# Designing a minibinder against a Micrococcales nucleotidyltransferase

The target is a nucleotidyltransferase from Micrococcales, possibly one domain of the full protein.

Target sequence: MNVPAVTAPGGLAAHREAIRGVLASYGVEAAGVFGSVARGQATDSSDLDLIVQFSPGVERDLIRLGEELSRVAGATVDVVDADVVRERAHRTGVGLSILAETVPL

The binder is a helical protein of 70 residues.

Starting sequence: DEDRLFSFALRQPAILLRQGDDLSPEERVRELIDIFIDELERFGVSEEEVRRLIERLVEYIEREARAAAQ

A model of the two together, with the target as the first chain:
């Protein structure tokens, strides 16, 4: 099957529904893209960086989520918890750049 | 298990700190450790396990520092 790399031009759009399906199965209610893809600097070999908002009360298995996303995307998908990023941005400023550059998945 | 906890607790700070924040090397290590500990606390990890995992983190940081000094 000739699906473009997730970080190549048109690749995110081609994988979006599969990615959203995995996210929904893990209790993620919203997701955004940050990093090189969000900045328009990605190559075919770039990681896909996602920030995810879990619904209240769900088990947050970021490791399995990242593994499953990487499998369906065919590339390394790095996942961070939006609650953690917002907490660190508030406490120390770390993560502010992620929040500023995030675009909706 | 401890290996999975270590990998999980390390992954988020590694990603957060990769973004090129204007932190000194000392500040970056401090933030890495703080976030690592915060994640372990979220999992209810005992003080003894936290101590062991911090020792592993220090070893990891030392290896990364050596690898970066080419």
């Amino acid at each position: 099957m000739n699906v473009p790399a997730v970080t190549a031009p048109g690749g995110l759009a081609a994988h979006r529904e599969a990615i959203r399906g995995v996210l929904a199965s893990y209790g993620v209610e919203a997701a955004g893209v940050f990093g090189s893809v969000a900045r328009g600097q990605a190559t075919d070999s770039s990681d896909l960086d996602l920030i995810v908002q879990f619904s209240p009360g769900v088990e947050r298995d970021l490791i399995r989520l990242g593994e499953e996303l990487s499998r369906v995307a065919g590339a390394t998908v790095d996942v961070v918890d939006a609650d953690v990023v917002r907490e660190r941005a508030h406490r120390t400023g770390v993560g502010l750049s992620i929040l500023a550059e995030t675009v909706p998945l | 298990d401890e290996d999975r906890l270590f990998s999980f607790a390390l992954r988020q700070p590694a990603i957060l700190l990769r973004q090129g924040d204007d932190l000194s090397p000392e500040e970056r290590v401090r933030e890495l450790i703080d976030i690592f500990i915060d994640e372990l606390e979220r999992f209810g990890v005992s003080e003894e396990e936290v101590r062991r995992l911090i020792e592993r983190l220090v070893e990891y940081i030392e290896r990364e520092a050596r690898a970066a000094a080419q």

The target's site combines hydrophobic residues (Phe34, Leu62, Ile63, Val80, Val85, Val94, Ile98), acidic residues (Asp47, Asp49, Asp78) and arginines (Arg39, Arg60, Arg88). The binder meets it with helix 1, helix 2 and the connecting loop. All structures and binding effects here are computed estimates, and only experiments could confirm them.

Each round is compared with the parent, the best design so far. Substituted positions always belong to the binder.

## Round 1

Q: What follows from changing glutamine 19 to asparagine in the loop?

A: A predicted gain, and the variant becomes the parent. Gln19 hydrogen bonds to target Arg39 and Glu101 and rests against Ile98, whereas Asn19 only grazes Ser97. Elsewhere, binder Phe43 picks up target Ile63, binder Arg42 no longer sits near the like-charged target Arg60, and binder Leu16 loses some packing. The benefit may come from a shorter side chain letting the binder settle differently.

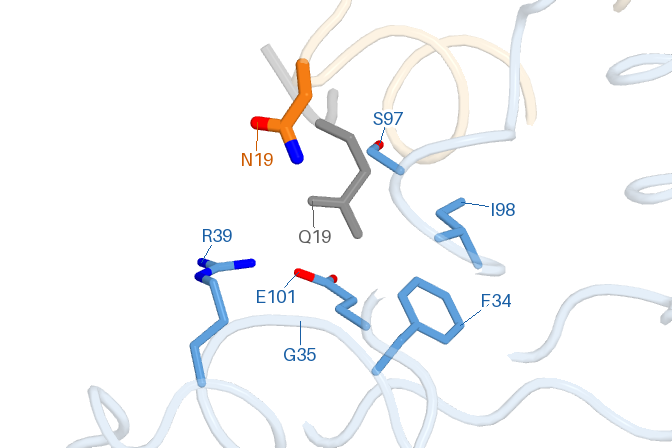
Glutamine 19 to asparagine near target Arg39, Ser97, Ile98 and Glu101, with the old side chain gray, the new one orange and target residues blue. Each close-up shows one of several predicted models, with close polar atoms joined by dashes; only those that persist from model to model count as bonds in the text.

## Round 2

Q: What about asparagine 19 to serine?

A: Predicted binding is essentially unchanged, so Asn19 stays. Serine turns the faint contact with target Ser97 into side-chain and backbone hydrogen bonds. Such bonds may only replace ones to water.

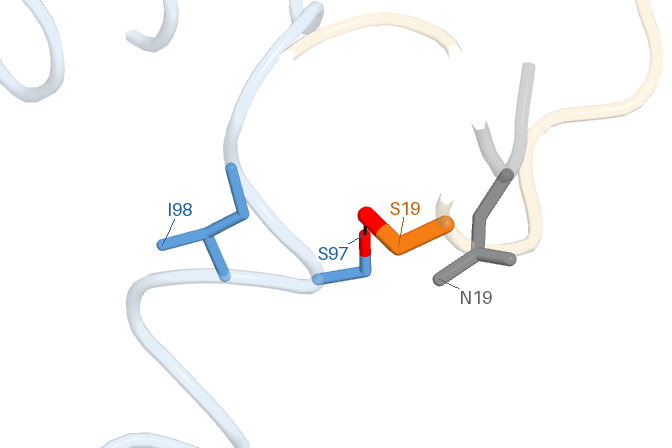
Asparagine 19 to serine beside target Ser97 and Ile98.

## Round 3

Q: How does the design respond to leucine 16 to tyrosine in helix 1, together with glutamine replacing glutamate 31 and glutamate replacing phenylalanine 43 in helix 2?

A: The combination is computed to be strongly favorable, and all three substitutions are carried forward. Where Leu16 only brushes the target, Tyr16 nestles against Val80, Val85, Arg88, Val94, Gly95 and Ile98 and hydrogen bonds to Arg88. Gln31 gives up a salt bridge to target Arg88 but keeps touching Val94. Glu43 retains the contact with target Ile63 and adds a salt bridge to Arg60, despite the nearby Asp61. Binder Glu39 also pairs with target Arg88. This round cannot divide the credit.

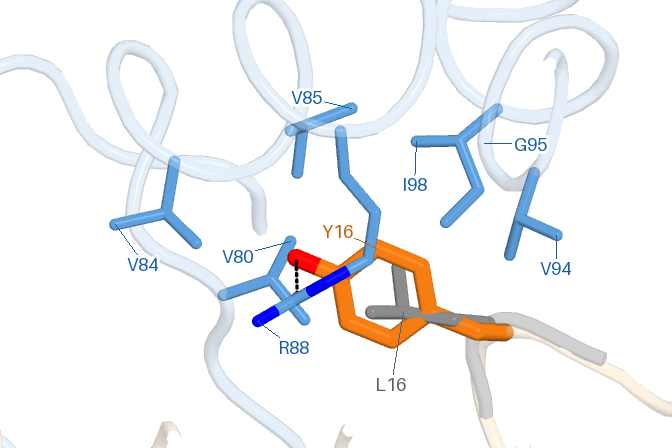
Leucine 16 to tyrosine among target Val80, Val85, Arg88, Val94 and Ile98.

## Round 4

Q: What does tyrosine 16 to phenylalanine do?

A: It brings a large predicted loss, and Tyr16 stays. Removing the hydroxyl removes the hydrogen bond to target Arg88. The binder shifts, and the ring keeps only its packing on Arg88. The hydroxyl probably helps seat the ring in the hydrophobic patch.

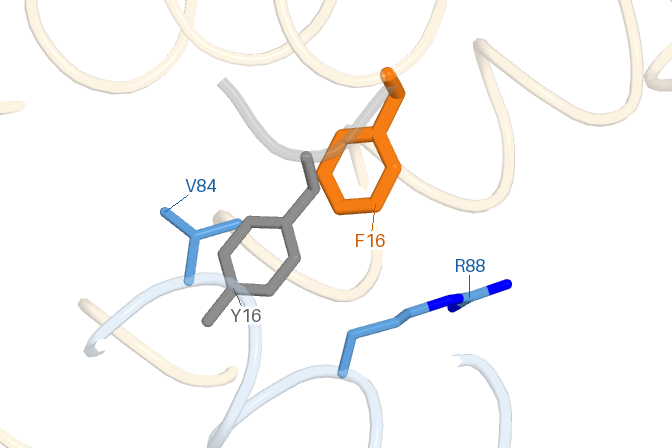
Tyrosine 16 to phenylalanine near target Val84 and Arg88, with the parent overlaid on the variant's pose.

## Round 5

Q: How does glutamate 39 to glutamine, in helix 2, fare?

A: The computed effect is neutral, and the parent stands. Salt bridges to target Arg60 and Arg88 give way to a hydrogen bond with Arg88. A polar partner seems sufficient here, even without the charge.

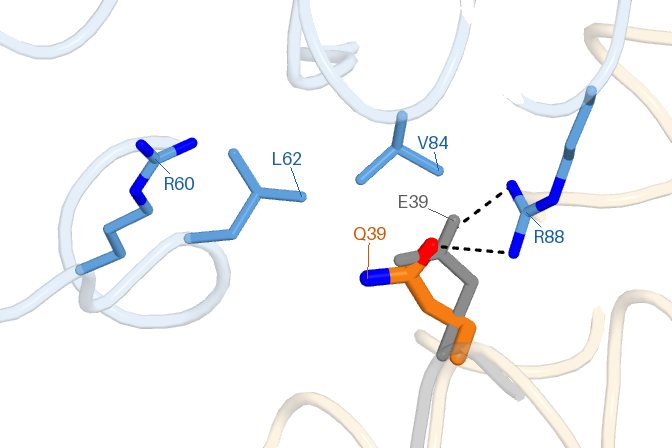
Glutamate 39 to glutamine near target Arg60 and Arg88.

## Round 6

Q: What happens with arginine 11 to asparagine in helix 1?

A: This is computed to be strongly unfavorable, so Arg11 stays. Arginine forms salt bridges with target Asp47 and Asp78, while the variant cannot be placed reliably on the target. Short, uncharged asparagine probably cannot stand in for that anchor.

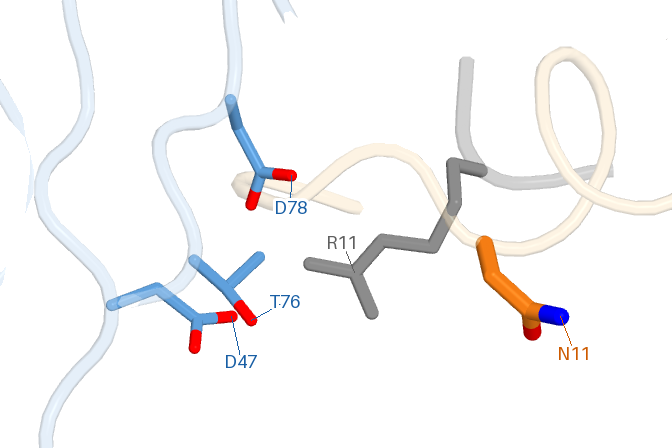
Arginine 11 to asparagine, overlaid on the parent's pose, near target Asp47 and Asp78.

## Round 7

Q: What is the effect of glutamate 43 to isoleucine?

A: A predicted loss, leaving the parent in place. Isoleucine cannot form the salt bridge to target Arg60 and makes only slight contact with Ile63. Binder Arg4, Gln12 and Tyr16 also lose contacts, suggesting that Glu43 helps steady the wider interface.

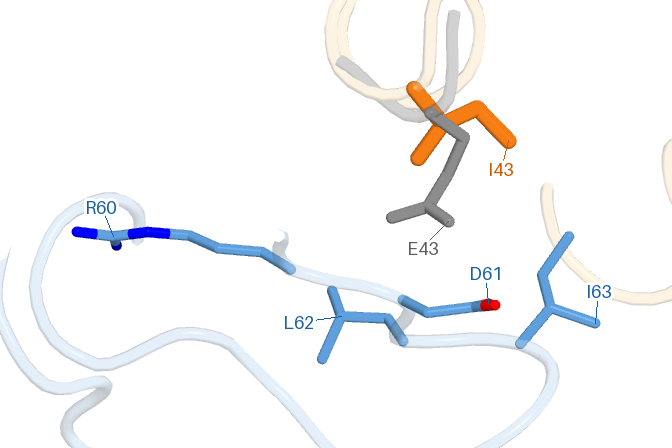
Glutamate 43 to isoleucine beside target Arg60, Asp61, Leu62 and Ile63.

## Round 8

Q: And tyrosine 16 to threonine?

A: The predicted loss is large, and tyrosine is kept. No dependable binding pose emerges. Threonine has a hydroxyl, but it is probably too short to fill the patch around target Val80 and Val94 or to reach Arg88. With round 4, this suggests that both ring and hydroxyl matter.

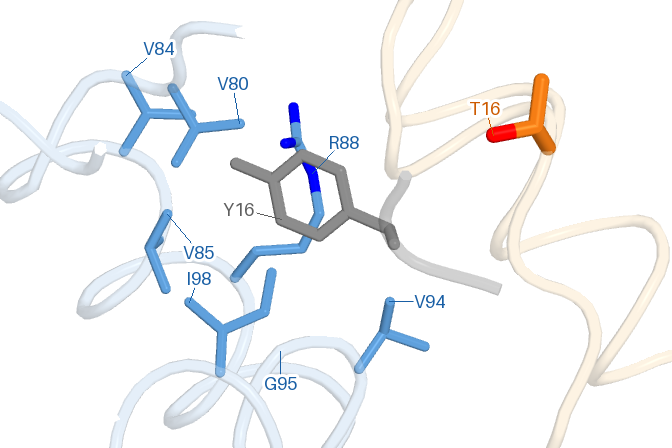
Tyrosine 16 to threonine, overlaid on the parent's pose, among target Val80, Val85, Arg88 and Val94.

## Round 9

Q: How does glutamine 31 to leucine compare?

A: It is computed to make little difference, so Gln31 remains. Both side chains lie against target Val94. Binder Arg18 gains a salt bridge to target Asp47, while binder Tyr16 loses touch with Val80. Extra hydrophobicity here brings no evident benefit.

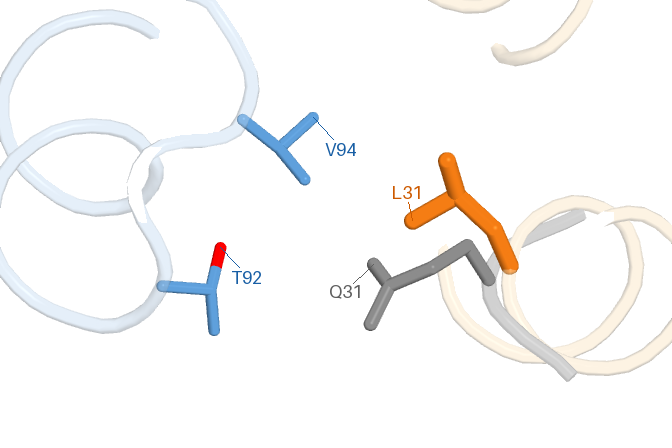
Glutamine 31 to leucine beside target Thr92 and Val94.

## Round 10

Q: What comes of glycine 20 to alanine in the loop?

A: The substitution is computed to be favorable, giving a new parent. Neither residue has a lasting contact with the target, so contacts do not explain the result. Alanine allows fewer backbone conformations and might steady the loop.

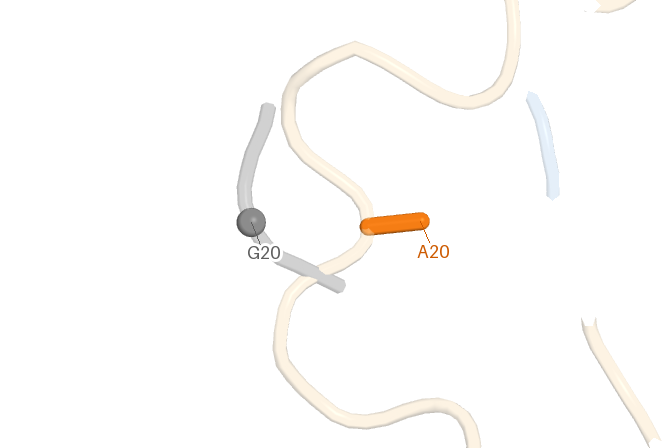
Glycine 20 to alanine, with the parent overlaid on the variant's pose and no target residue close enough to draw.

## Round 11

Q: What about aspartate 21 to lysine, also in the loop?

A: There is no clear predicted change, and Asp21 is retained. Neither side chain engages the target consistently, which may be why reversing the charge is tolerated.

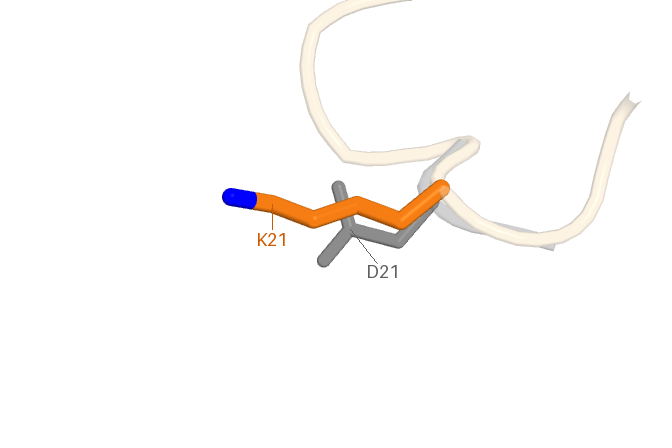
Aspartate 21 to lysine, with no target residue close enough to draw.

## Round 12

Q: How does glutamate 43 to tyrosine turn out?

A: It is computed to be unfavorable, so Glu43 stays. In this parent, glutamate pairs with target Arg60, hydrogen bonds to the Leu62 backbone and lies against Leu62 and Ile63. Tyrosine bonds to the backbone of both and still touches Ile63, but the salt bridge is gone, as is the one from binder Glu39 to Arg60. As with isoleucine, the missing negative charge is a plausible cause.

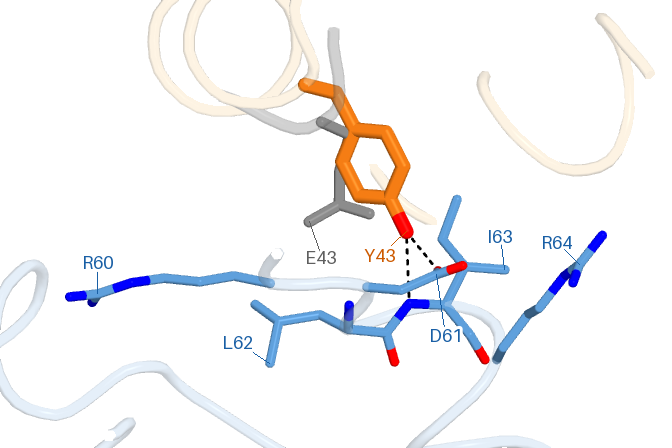
Glutamate 43 to tyrosine beside target Arg60, Leu62 and Ile63.

## Round 13

Q: What results from combining arginine 11 to aspartate and glutamine 12 to isoleucine in helix 1 with glutamine 31 to valine?

A: A large predicted loss, and none is kept. Asp11 replaces the salt bridges to target Asp47 and Asp78 with a negative charge next to Asp78. Ile12 loses glutamine's hydrogen bond to the target Val79 backbone and only skims Val79 and Val80. Val31 still touches target Val94. Round 6 makes position 11 a likely contributor, but the effects are not separated.

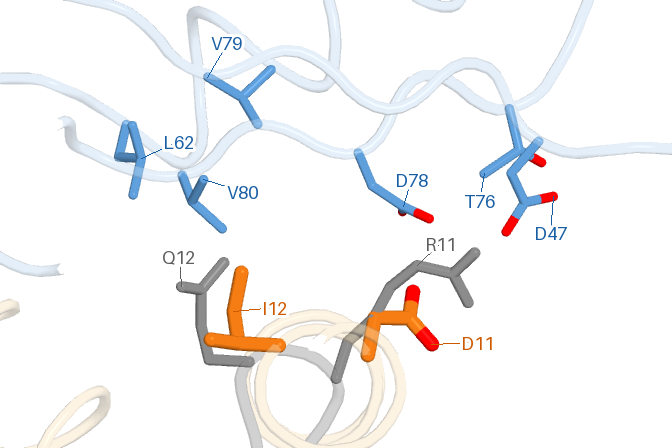
Arginine 11 to aspartate and glutamine 12 to isoleucine near target Asp47, Asp78, Val79 and Val80.

## Round 14

Q: What does arginine 11 to lysine do?

A: Predicted binding holds level, and the parent is unchanged. Lysine preserves the salt bridges to target Asp47 and Asp78 and the packing on Asp78. A long, positively charged side chain appears to be what counts.

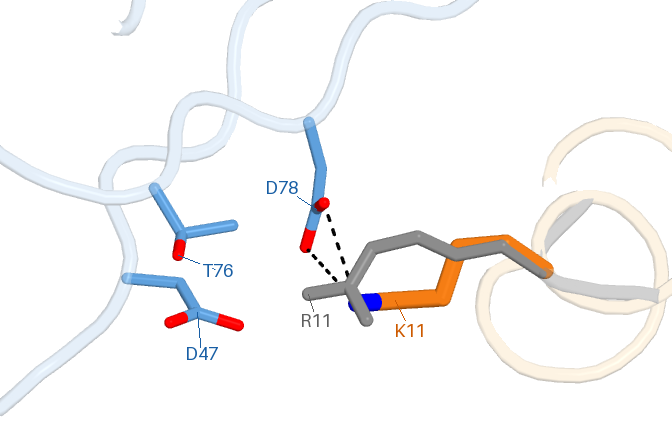
Arginine 11 to lysine near target Asp47 and Asp78.

## Round 15

Q: And arginine 11 to histidine?

A: This gives a predicted loss, so arginine remains. Histidine hydrogen bonds to target Asp78 and rests against it, but forms no salt bridge and misses Asp47. Being shorter and mostly uncharged, it seems only a partial replacement.

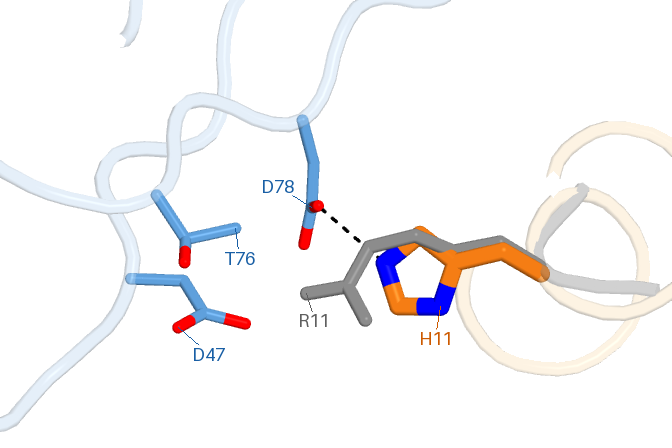
Arginine 11 to histidine near target Asp47 and Asp78.

## Round 16

Q: What follows from arginine 18 to tyrosine in helix 1?

A: The computed result is about even, and Arg18 stays. Salt bridges to target Asp49 and Asp78 disappear, leaving a glancing contact with Arg39. The contacts do not explain this tolerance, but they show that salt bridges to the same acidic patch need not matter equally.

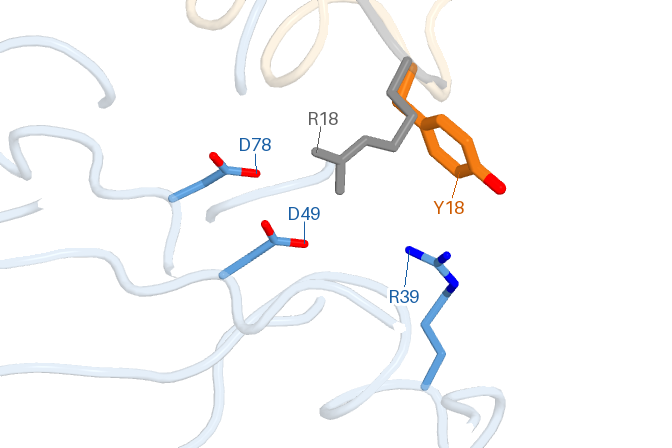
Arginine 18 to tyrosine near target Arg39, Asp49 and Asp78.

## Round 17

Q: How does alanine 14 to leucine, in helix 1, fare?

A: It is computed to be unfavorable and is dropped. Neither residue holds a contact with the target, yet binder Arg11 loses its packing on target Asp78, Leu17 its contact with Val94, and Glu39 its salt bridge to Arg60. The added bulk may disturb how the helices sit.

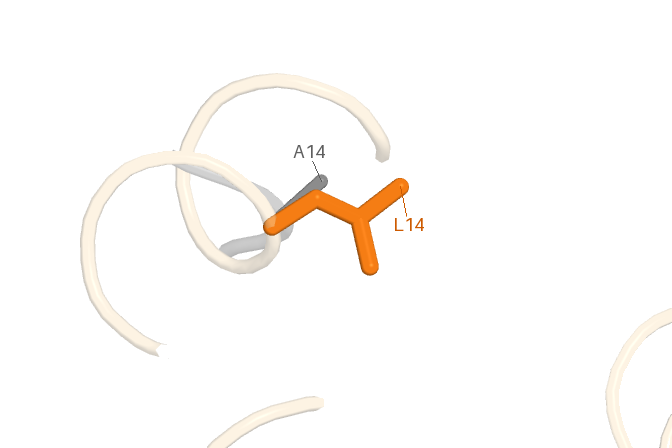
Alanine 14 to leucine, with no target residue close enough to draw.

## Round 18

Q: What happens with phenylalanine 8 to glutamine in helix 1?

A: A large predicted loss follows, so Phe8 stays. The ring covers target Leu62 and Ile63, while glutamine reaches only Ile63. Binder Arg4 also loses hold of target Ile63 and Glu67, and new contacts from binder Arg18 and Asn19 do not compensate. A polar amide is probably a poor match for this hydrophobic surface.

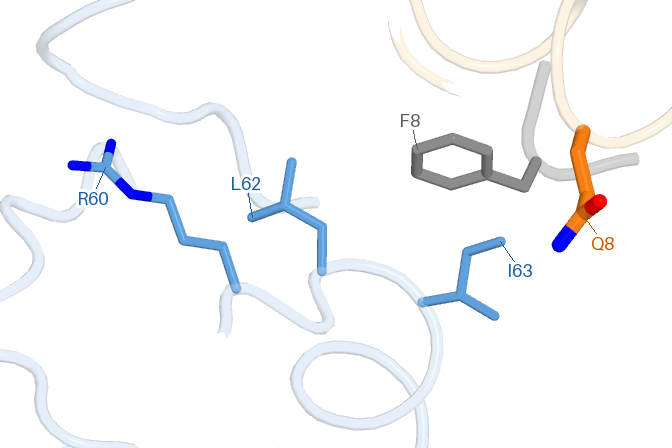
Phenylalanine 8 to glutamine near target Arg60, Leu62 and Ile63.

## What this target wants from a binder

The best design comes from round 10 and carries Tyr16, Asn19, Ala20, Gln31 and Glu43. It shows a large predicted gain over the start, with a confidently modelled interface.

Final sequence: DEDRLFSFALRQPAIYLRNADDLSPEERVRQLIDIFIDELEREGVSEEEVRRLIERLVEYIEREARAAAQ

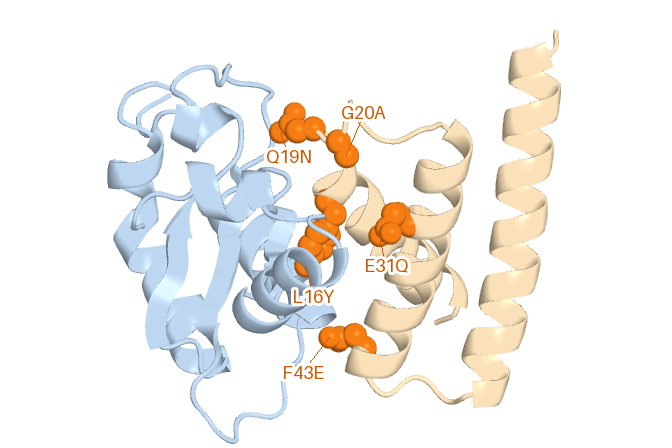
The final complex, with the target pale blue, the binder pale orange and side chains that differ from the start as orange spheres.

The predictions favor an interface carried by binder positions 8, 11, 16 and 43. Position 8 suits a large hydrophobic side chain, here phenylalanine, over target Leu62 and Ile63. Position 11 calls for arginine or lysine facing target Asp47 and Asp78. Position 16 favors tyrosine, with its ring in the valine-rich patch and a hydrogen bond to target Arg88. Position 43 favors glutamate, which pairs with target Arg60. Binder Gln12 and Ile15 also meet the target strand, though neither is tested alone.

In the loop, the predictions prefer asparagine or serine at 19 and alanine over glycine at 20. Positions 18, 21, 31 and 39 tolerate the single substitutions tried. The changes to avoid are glutamine at 8, short side chains lacking positive charge at 11, leucine at 14, loss of the ring or hydroxyl at 16, and isoleucine or tyrosine at 43.